Nanobody designs against a cupin from Jiulongibacter sediminis

The starting design is a 122-residue nanobody (VHH), modelled with its three CDR loops and part of its framework against a cupin from Jiulongibacter sediminis. All structures and binding effects here come from evaluating computer-generated interfaces, not from measurement.

Target sequence: MKNLNEIQFDSEKPSVNIIEKTDKSNYLAIGLLNKQVLTKHKTSFKTILTVLKGKILFKIGLKKIELKSLQVFEIPINEEHEVIGLDSENIFILFQEKQ

Starting binder sequence: QVQLVESGGGLVQAGGSLRLSCAASGSISSFLQVGWYRQAPGKQRELVAVIFLSEIIFYADSVEGRSTISSDNAKNTVYLQLSSLKPEDTAVYYCNAVEGKGISPSDRADYWGQGTQVTVSS

Folding the sequences together gives this model.
């Protein structure tokens, strides 16, 4: 059993944690403090983002999408995006299909 | 035990560039993260850049746009390219790696190199 409430936040950088990693998939937990940014990046993998705690701002192209607890979002392949923590502590999970 | 060896530091004039290397004794693809920190005289150590899972990159505000972190898994090496260097970039630069899986910090091990000096003259 793994408890995502036990992830350690970091004041200097995003908290990135492995839930499970295989040759075909990554399953990650991300912790962001208020105003922390997962910097603009692309992913070549189909990625499903699920918010577990708090609220985040998801920026993609010209769109800004607020996602809060229990909301799920599919991140488009090869589109630049960034994520900003809006609450004091924010936790979301990423599931990536690597093929 | 993982060993990290930094190289590529030196004296450079303002506006110049350096490429720092961090060679690991084990496979870097197995690390959760590899990062670069720096410590200037009289200051606390600060993050410069980090790469998570050889894939997800984060830069500190002070170097965004002037640095590039990358990895070469075949050589078990992480690079930090510094450009447009300023005298305030003068510091000892340290490589850090975190090994371990899972959610608990107690499942993690931190490794540090001995550092490489970067000196930027005006």
């Amino acid at each position: 059993m793994k408890n995502l409430n036990e992830i350690q936040f970091d004041s200097e950088k995003p908290s990135v944690n492995i839930i499970e990693k295989t040759d075909k998939s990554n399953y990650l937990a991300i912790g962001l403090l208020n105003k922390q940014v997962l910097t603009k990046h692309k992913t070549s993998f189909k990625t499903i983002l699920t918010v577990l705690k708090g609220k985040i701002l998801f920026k993609i192209g010209l769109k800004k999408i607020e996602l809060k607890s229990l909301q799920v979002f599919e991140i488009p392949i090869n589109e630049e995006h960034e994520v900003i923590g809006l609450d004091s502590e924010n936790i979301f999970i990423l599931f990536q299909e690597k093929q | 035990q993982v060993q990290l060896v930094e190289s590529g530091g030196g004296l450079v004039q303002a506006g110049g560039s350096l490429r720092l290397s961090c060679a690991a004794s084990g496979s870097i693809s197995s690390f959760l993260q590899v990062g670069w920190y720096r410590q200037a005289p009289g200051k606390q150590r600060e993050l410069v850049a980090v790469i998570f899972l050889s894939e997800i990159i984060f830069y500190a505000d002070s170097v965004e746009g002037r640095s590039t972190i990358s990895s070469d898994n075949a050589k078990n090496t992480v690079y930090l390219q510094l450009s447009s260097l300023k005298p305030e970039d003068t510091a000892v630069y340290y490589c850090n790696a975190v090994e371990g899986k899972g959610i608990s910090p107690s499942d993690r091990a931190d490794y540090w190199g001995q550092g490489t000096q970067v000196t930027v003259s005006s």

Numbering runs sequentially along each chain, without an antibody scheme. In CDR1, binder Leu32 rests on target Ile18. In CDR2, Phe52 meets target Lys13 and Val16, Leu53 meets Ile18 and Leu28, and Phe58 meets Lys13 and Pro14. In CDR3, Ile103 lies against target Leu4, Glu6, Ile7 and Ile19, Pro105 touches Gln8, and Arg108 hydrogen-bonds to Asn17. From the framework, Tyr37 hydrogen-bonds to target Lys13 and the Leu47 backbone to target Glu12. Each design is compared with the reference, the best design so far, and all replacements are in the binder.

Design 1. P105R replaces the CDR3 proline that touches target Gln8. Computed binding is essentially unchanged, and the starting design remains the reference. Arginine keeps the contact and hydrogen-bonds to the side chain and backbone of Gln8, while binder Leu32 gains target Val16 and Leu47 loses its bond to target Glu12. The new bonds may be worth little because they compete with water.

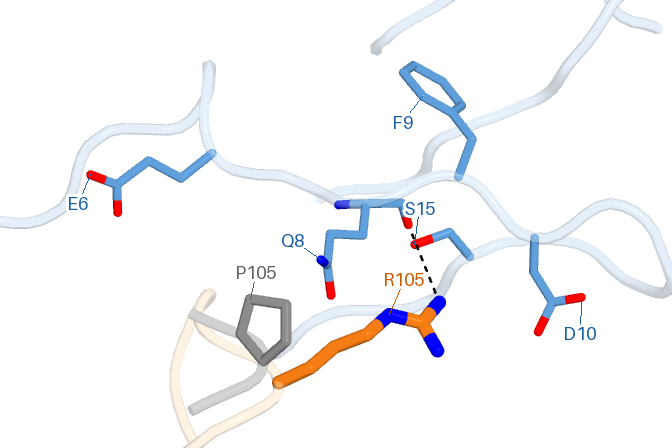
P105R beside target Gln8, Phe9 and Asp10, with the old side chain in gray, the new one in orange and target residues in blue. Dashes in these pictures mark polar contacts in a single prediction; only those that persist from model to model count as bonds in the text.

Design 2. V50G and I56F in CDR2 are combined with G102E in CDR3. The old residues make only faint contacts: Val50 with target Lys13, Ile56 with Leu28 and Leu38, and Gly102 with Asn17 and Ile18. The design is predicted to bind worse. Phe56 settles against target Leu28, Leu38 and Leu94, but Gly50 and Glu102 find no lasting partner, and binder Ile103 loses target Ile19. Any benefit from the ring may be outweighed by the other replacements.

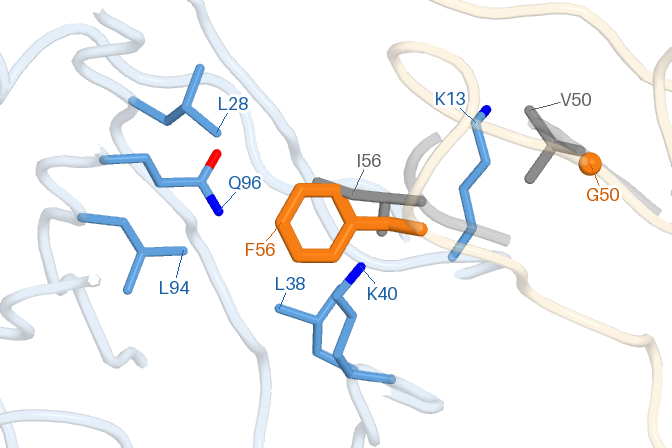
I56F and V50G with target Lys13, Leu28, Leu38 and Leu94.

Design 3. L32M, F58L and K101R alter one residue in each CDR. Leu32 sits on target Ile18, Phe58 lies against Lys13 and Pro14, and Lys101 grazes Ile18. The combination is disfavored by the calculation. Arg101 now leans on Ile18, but Met32 leaves it and only brushes Val16, while Leu58 keeps Pro14 and trades Lys13 for Thr39. Poorer hydrophobic coverage at binder position 32 or 58 is a plausible cause.

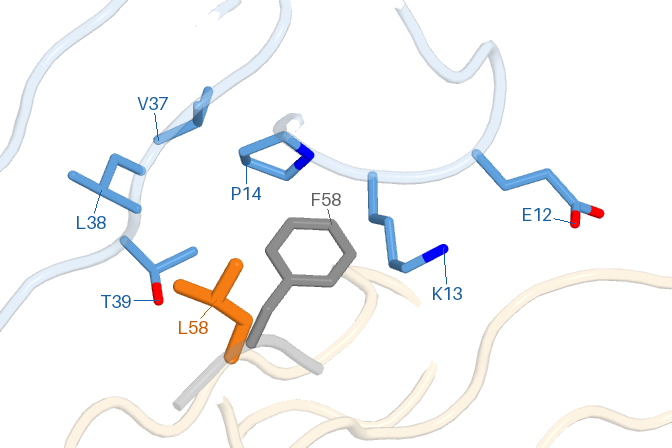
F58L near target Lys13, Pro14 and Thr39.

Design 4. V50D puts an acid in place of the CDR2 valine that brushes target Lys13. This is predicted to weaken binding. Asp50 does form a salt bridge with Lys13, and the backbone of binder Ile57 gains a hydrogen bond to target Thr39. Stripping water from a carboxylate may cost more than the salt bridge returns.

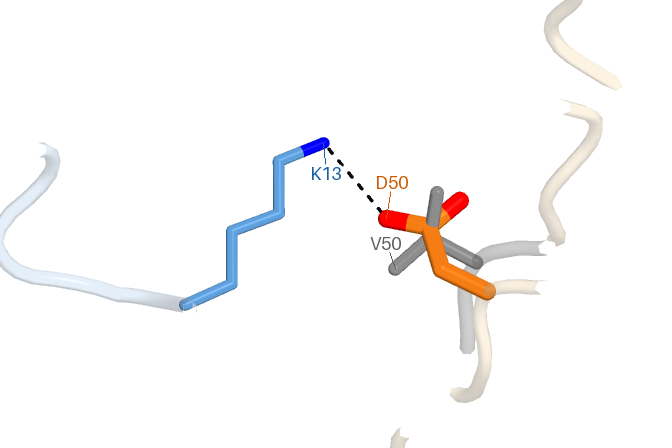
V50D beside target Lys13.

Design 5. F52L and E55P in CDR2 come with G102R in CDR3. Phe52 contacts target Lys13 and Val16, Glu55 lightly touches Asn26, Phe45 and Gln96, and Gly102 skims Asn17 and Ile18. Computed binding goes down sharply. The binder has no reliable placement, so new contacts cannot be read. Proline could distort CDR2, or arginine could crowd the target strand, but neither is tested alone.

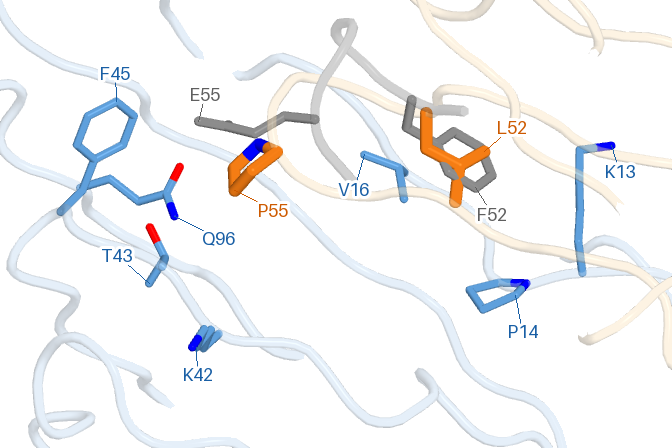
F52L and E55P with target Lys13, Val16, Phe45 and Gln96.

Design 6. L32K and Q33I change CDR1, and G102E changes CDR3. Leu32 covers target Ile18, Gln33 just reaches Lys13, and Gly102 lies loosely by Asn17 and Ile18. This design is predicted to bind far worse, and the model cannot position it with confidence. Placing charges beside the hydrophobic Ile18 is a possible cause.

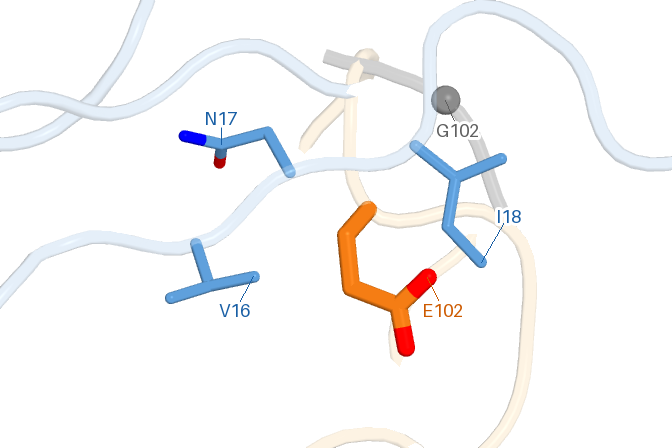
G102E, with the variant laid onto the earlier design's pose, near target Val16, Asn17 and Ile18.

Design 7. L32K is joined by I103H and P105V in CDR3. Leu32 contacts target Ile18, Ile103 contacts Leu4, Glu6, Ile7 and Ile19, and Pro105 contacts Gln8. The set is strongly disfavored by the calculation. Again no dependable pose emerges. Binder positions 32 and 103 both become more polar, which probably suits their largely hydrophobic partners poorly.

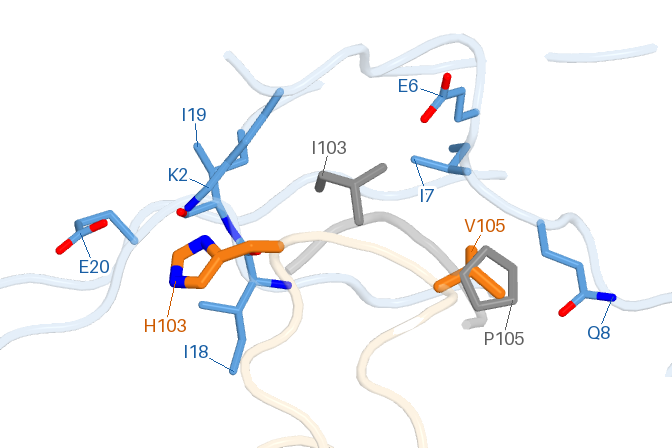
I103H and P105V, with the variant laid onto the earlier design's pose, near target Glu6, Ile7, Gln8 and Ile19.

Design 8. S29T in CDR1 accompanies S54G and I56L in CDR2. Neither serine has a consistent target contact, and Ile56 only grazes target Leu28 and Leu38. Computed binding goes up, and this design becomes the reference. Leu56 rests against target Leu38 and His41, and binder Ile57 pairs backbone to backbone with target Thr39, although Ile103 loses target Glu6 and Ile19. Thr29 and Gly54 make no stable contact. Glycine's flexibility and leucine's different branching may let CDR2 sit closer, but their shares cannot be separated.

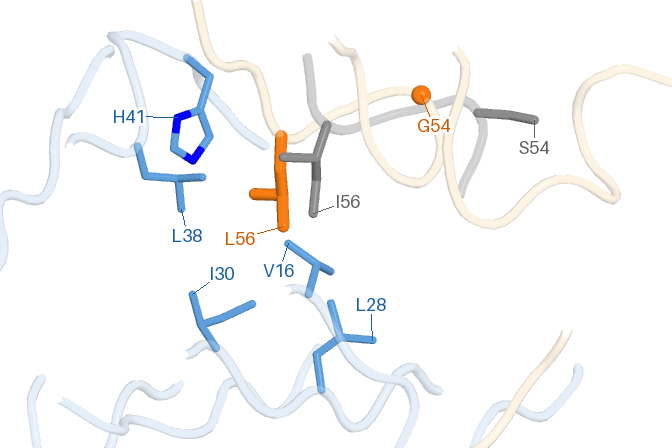
I56L and S54G with target Leu28, Leu38 and His41.

Design 9. F52S removes the CDR2 ring that, in the new reference, contacts target Val16. The replacement is predicted to strengthen binding and is carried into the reference. Serine still touches Val16. Elsewhere, the backbone of binder Thr29 hydrogen-bonds to target Lys21, and Leu53 gains target Lys21 and Asn26. Since the gains lie away from position 52, the loops appear to reseat, which need not mean that this position requires a small residue.

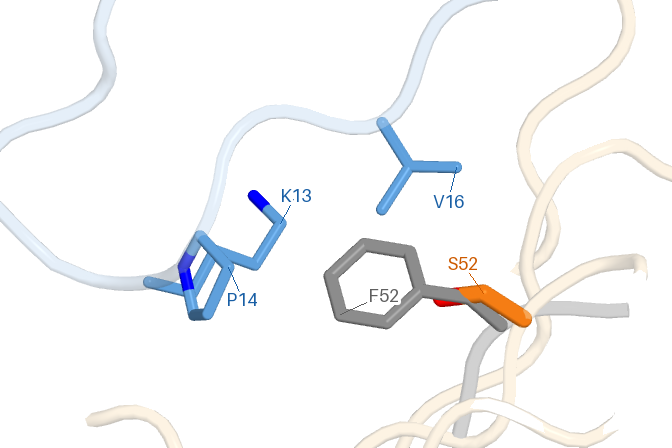
F52S near target Lys13, Pro14 and Val16.

Design 10. T29Y in CDR1 is combined with E55I and L56I in CDR2. In the reference, the Thr29 backbone bonds to target Lys21, Glu55 hydrogen-bonds to Thr43 and Ser44 and lies against Phe45, and Leu56 contacts Val16, Ile30 and Leu94. Binding is predicted to weaken greatly. Tyr29 keeps the backbone bond, but Ile55 merely brushes target Asn26 and Gln96, and Ile56 trades Ile30 and Leu94 for Leu38. Binder Gly54 also loses its backbone bonds to target Thr43 and Gln96. Loss of this polar network is a likely cause, since isoleucine cannot supply glutamate's side-chain bonds.

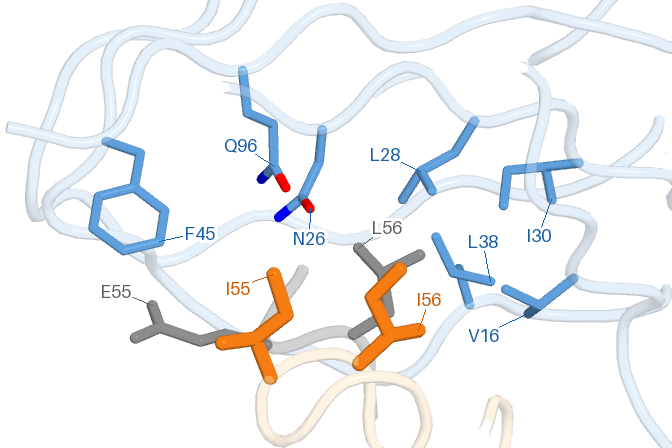
L56I and E55I with target Val16, Ile30, Leu38, Phe45 and Gln96.

Design 11. L32F and Q33Y in CDR1 come with S52M in CDR2. Leu32 contacts target Val16 and Ile18, Gln33 skims Lys13, Pro14 and Val16, and Ser52 touches Val16. The result is predicted to bind much worse. Tyr33 hydrogen-bonds to the backbone of Pro14 and Val16, and Met52 touches both, while Phe32 keeps only Ile18. The contacts with target Lys21 and Asn26 gained in design 9 disappear. The combined bulk may push the loops out of that seating.

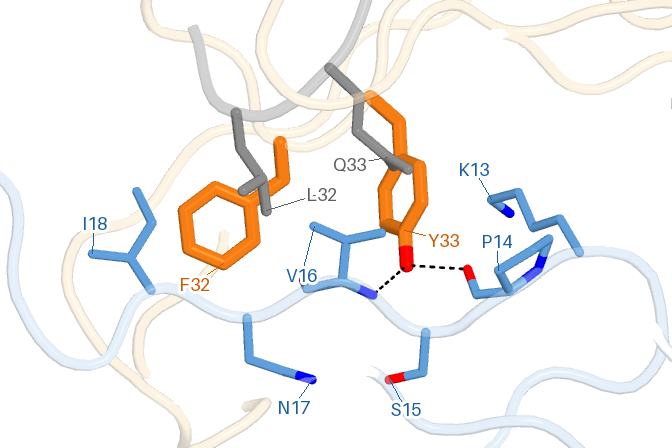
Q33Y and L32F along target Lys13, Pro14, Val16 and Ile18.

Design 12. S52Y and L53I in CDR2 are joined by I103L in CDR3. Ser52 touches target Val16, Leu53 contacts Ile18, Lys21, Asn26 and Leu28, and Ile103 contacts Lys2, Asn3, Leu4, Ile7 and Asn17. The design is favored by the calculation and becomes the reference. Tyr52 keeps Val16 and hydrogen-bonds to the backbone of target Pro14. Ile53 retains the same partners, Leu103 keeps Lys2, Leu4 and Ile7, and binder Leu56 gains target His41. Tyrosine's hydroxyl offers a bond that the original phenylalanine could not make, though the gain may come from any of these replacements.

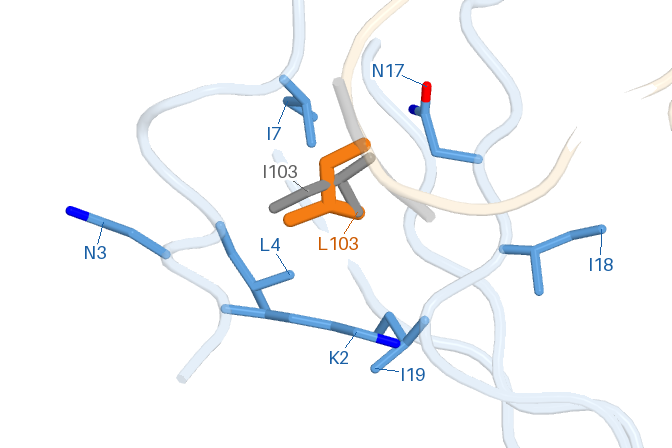
I103L among target Lys2, Asn3, Leu4, Ile7 and Asn17.

Design 13. G54N and L56I change CDR2, and P105R changes CDR3. The Gly54 backbone bonds to target Thr43 and Gln96, Leu56 contacts Val16, His41 and Leu94, and Pro105 touches Gln8. Computed binding goes down steeply. Asn54 touches target Leu28 and Gln96 without the backbone bonds, Ile56 trades Val16 and Leu94 for Leu38, and binder Ile53 loses target Ile18 and Asn26. Arg105 adds a salt bridge with target Asp10. Because P105R alone made little difference earlier, the CDR2 replacements are the likelier cause.

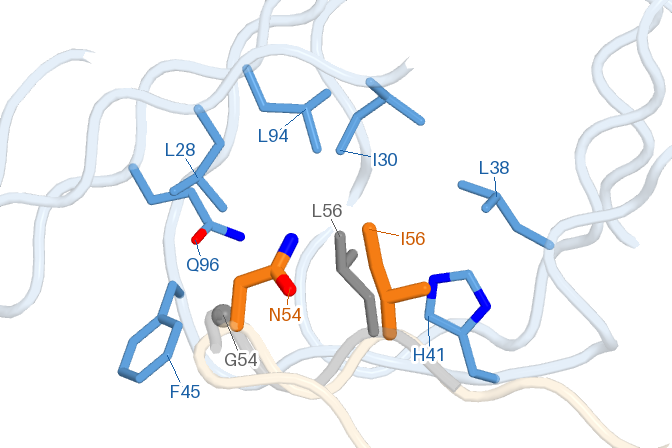
G54N and L56I with target Leu28, Leu38, His41, Leu94 and Gln96.

Design 14. T29D, G54R and P105S affect all three CDRs. Thr29 bonds through its backbone to target Lys21, Gly54 does so to Thr43 and Gln96, and Pro105 meets Gln8. Together they are predicted to weaken binding severely. None of the new residues holds a target contact, and binder Ile53 loses target Lys21 and Asn26. Arginine may be too large for the close approach that glycine allows.

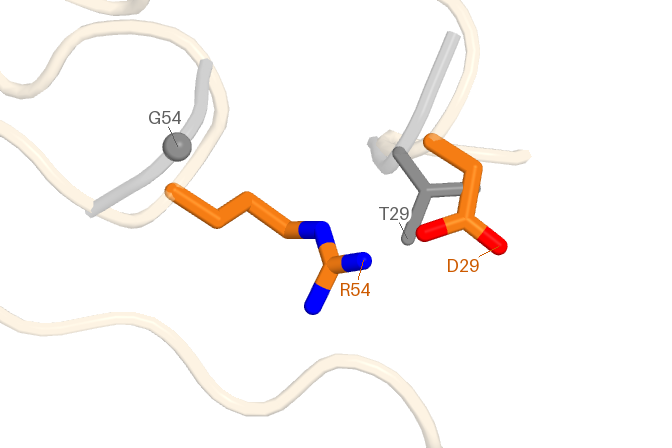
G54R and T29D, with the old binder laid onto the new pose and no target residue near enough to draw.

Design 15. G54S and I57Y in CDR2 accompany K101R in CDR3. Gly54 bonds to target Thr43 and Gln96, Ile57 pairs with the Thr39 backbone and touches His41, and Lys101 grazes Ile18 and Lys21. The calculation strongly disfavors this design. Ser54 hydrogen-bonds to target Asn26, Lys40 and Gln96, Tyr57 keeps the Thr39 pairing and adds a bond to Glu80, and Arg101 bonds to the Lys21 backbone. However, binder Gly54's bond to target Thr43 is not replaced, Glu55 loses its own bond there, and Thr29 loses target Lys21. These losses may matter, but the contacts do not explain so large a drop.

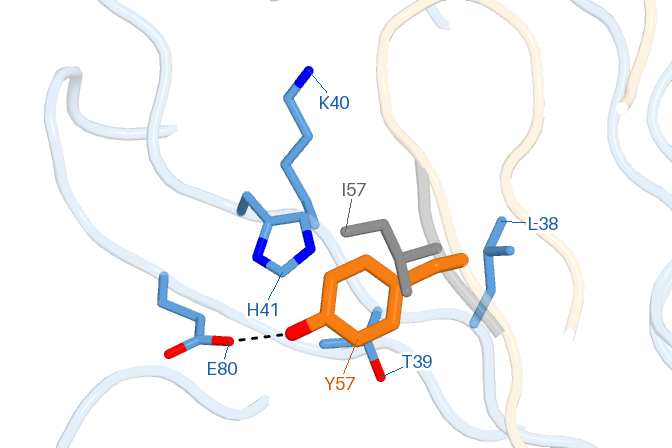
I57Y beside target Thr39, Lys40, His41 and Glu80.

Design 16. Y52M and L56A in CDR2 are combined with L103R in CDR3. Tyr52 bonds to target Pro14 and touches Val16, Leu56 contacts Val16, His41 and Leu94, and Leu103 contacts Lys2, Leu4 and Ile7. Computed binding goes down. Met52 touches Pro14, Val16 and Leu38 without the hydrogen bond, and Ala56 reaches only Leu38 and His41. Arg103 finds no steady partner, and binder Gly102 loses its backbone pairing with target Ile18. Giving up both leucines' hydrophobic contacts probably contributes.

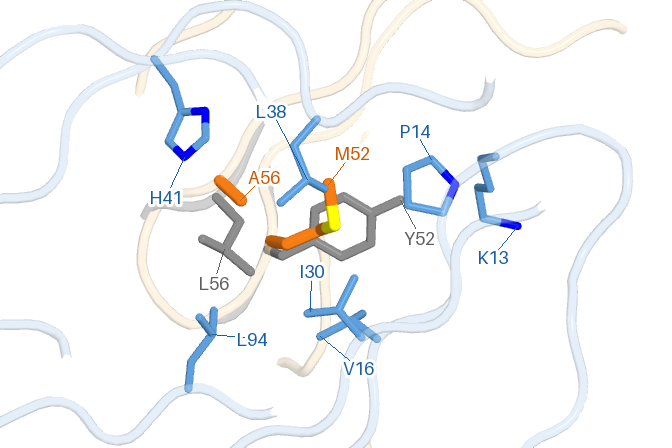
L56A and Y52M with target Pro14, Val16, Leu38, His41 and Leu94.

Design 17. Y59M replaces a CDR2 tyrosine that touches target Thr39 and bonds to it through the backbone. The design is predicted to bind about as well as the reference, which stays in place. Methionine preserves both interactions, suggesting that the ring is dispensable.

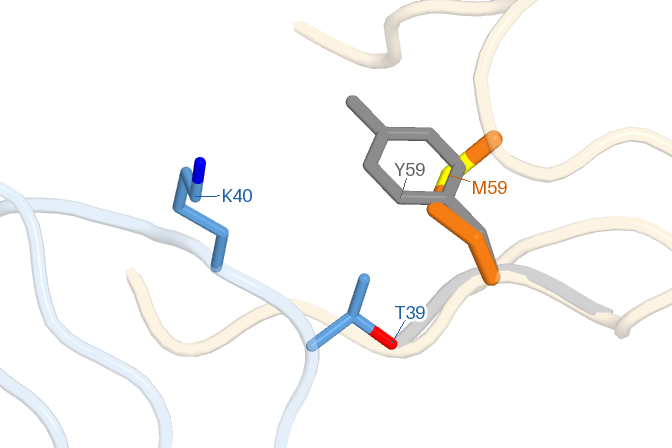
Y59M near target Thr39 and Lys40.

Design 18. P105I replaces the CDR3 proline beside target Gln8. The calculation shows no clear preference, so the reference is retained. Isoleucine makes the same contact, consistent with a tolerant position.

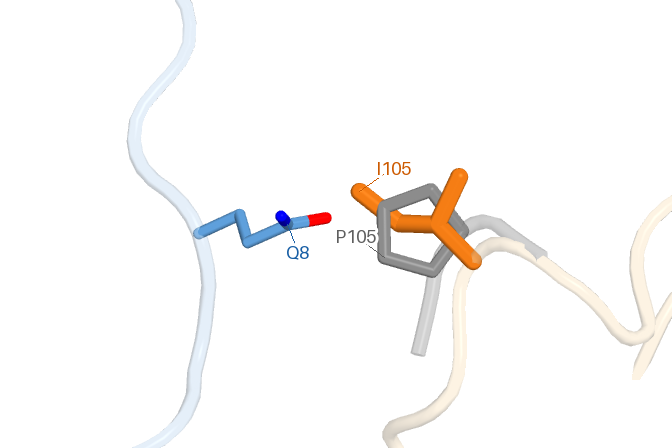
P105I beside target Gln8.

The best design overall is design 12, which carries S29T, F52Y, L53I, S54G, I56L and I103L relative to the start. It is predicted to bind far better than the starting design, with a confidently modelled interface.

Final binder sequence: QVQLVESGGGLVQAGGSLRLSCAASGSITSFLQVGWYRQAPGKQRELVAVIYIGELIFYADSVEGRSTISSDNAKNTVYLQLSSLKPEDTAVYYCNAVEGKGLSPSDRADYWGQGTQVTVSS

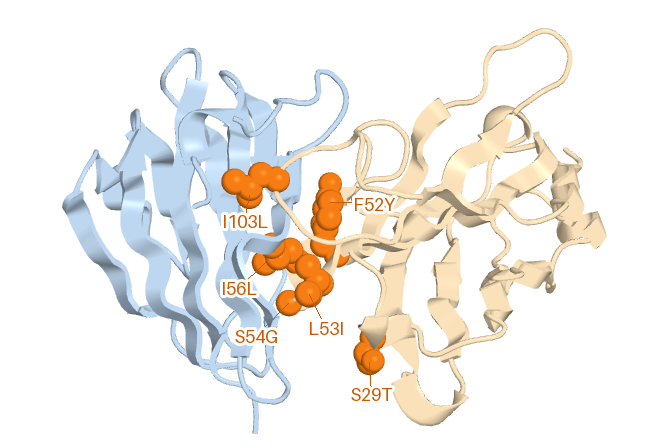
The whole final complex, with the target in pale blue, the binder in pale orange and the side chains that differ from the start as orange spheres.

The predictions favor an interface carried largely by CDR2, with aliphatic side chains on the target's hydrophobic patches. Binder Leu32 covers target Val16 and Ile18, Ile53 or leucine covers Ile18 and Leu28, Leu56 reaches Val16, His41 and Leu94, and Leu103 or isoleucine meets Leu4 and Ile7. Binder Phe58 lies on target Lys13 and Pro14. At position 52, serine is favored over phenylalanine, and tyrosine, which bonds to the target Pro14 backbone, appears in the best design.

The favored polar contacts run from binder Gly54 to target Thr43 and Gln96, and from Glu55 to Thr43 and Ser44. The backbones of binder Ile57 and Tyr59 hold target Thr39, those of Thr29 and Gly102 hold Lys21 and Ile18, and Arg108 bonds to Asn17. Binder positions 59 and 105 tolerate the single replacements tried.

The calculation disfavors aspartate at binder position 50. It also disfavors designs that put charge at 32, 102 or 103, give up Gly54, Glu55 or Leu56 once these are in place, or enlarge 32, 33 and 52 together, although this evidence comes from combined replacements. Extra hydrogen bonds or salt bridges do not by themselves raise computed binding, especially when existing contacts are displaced.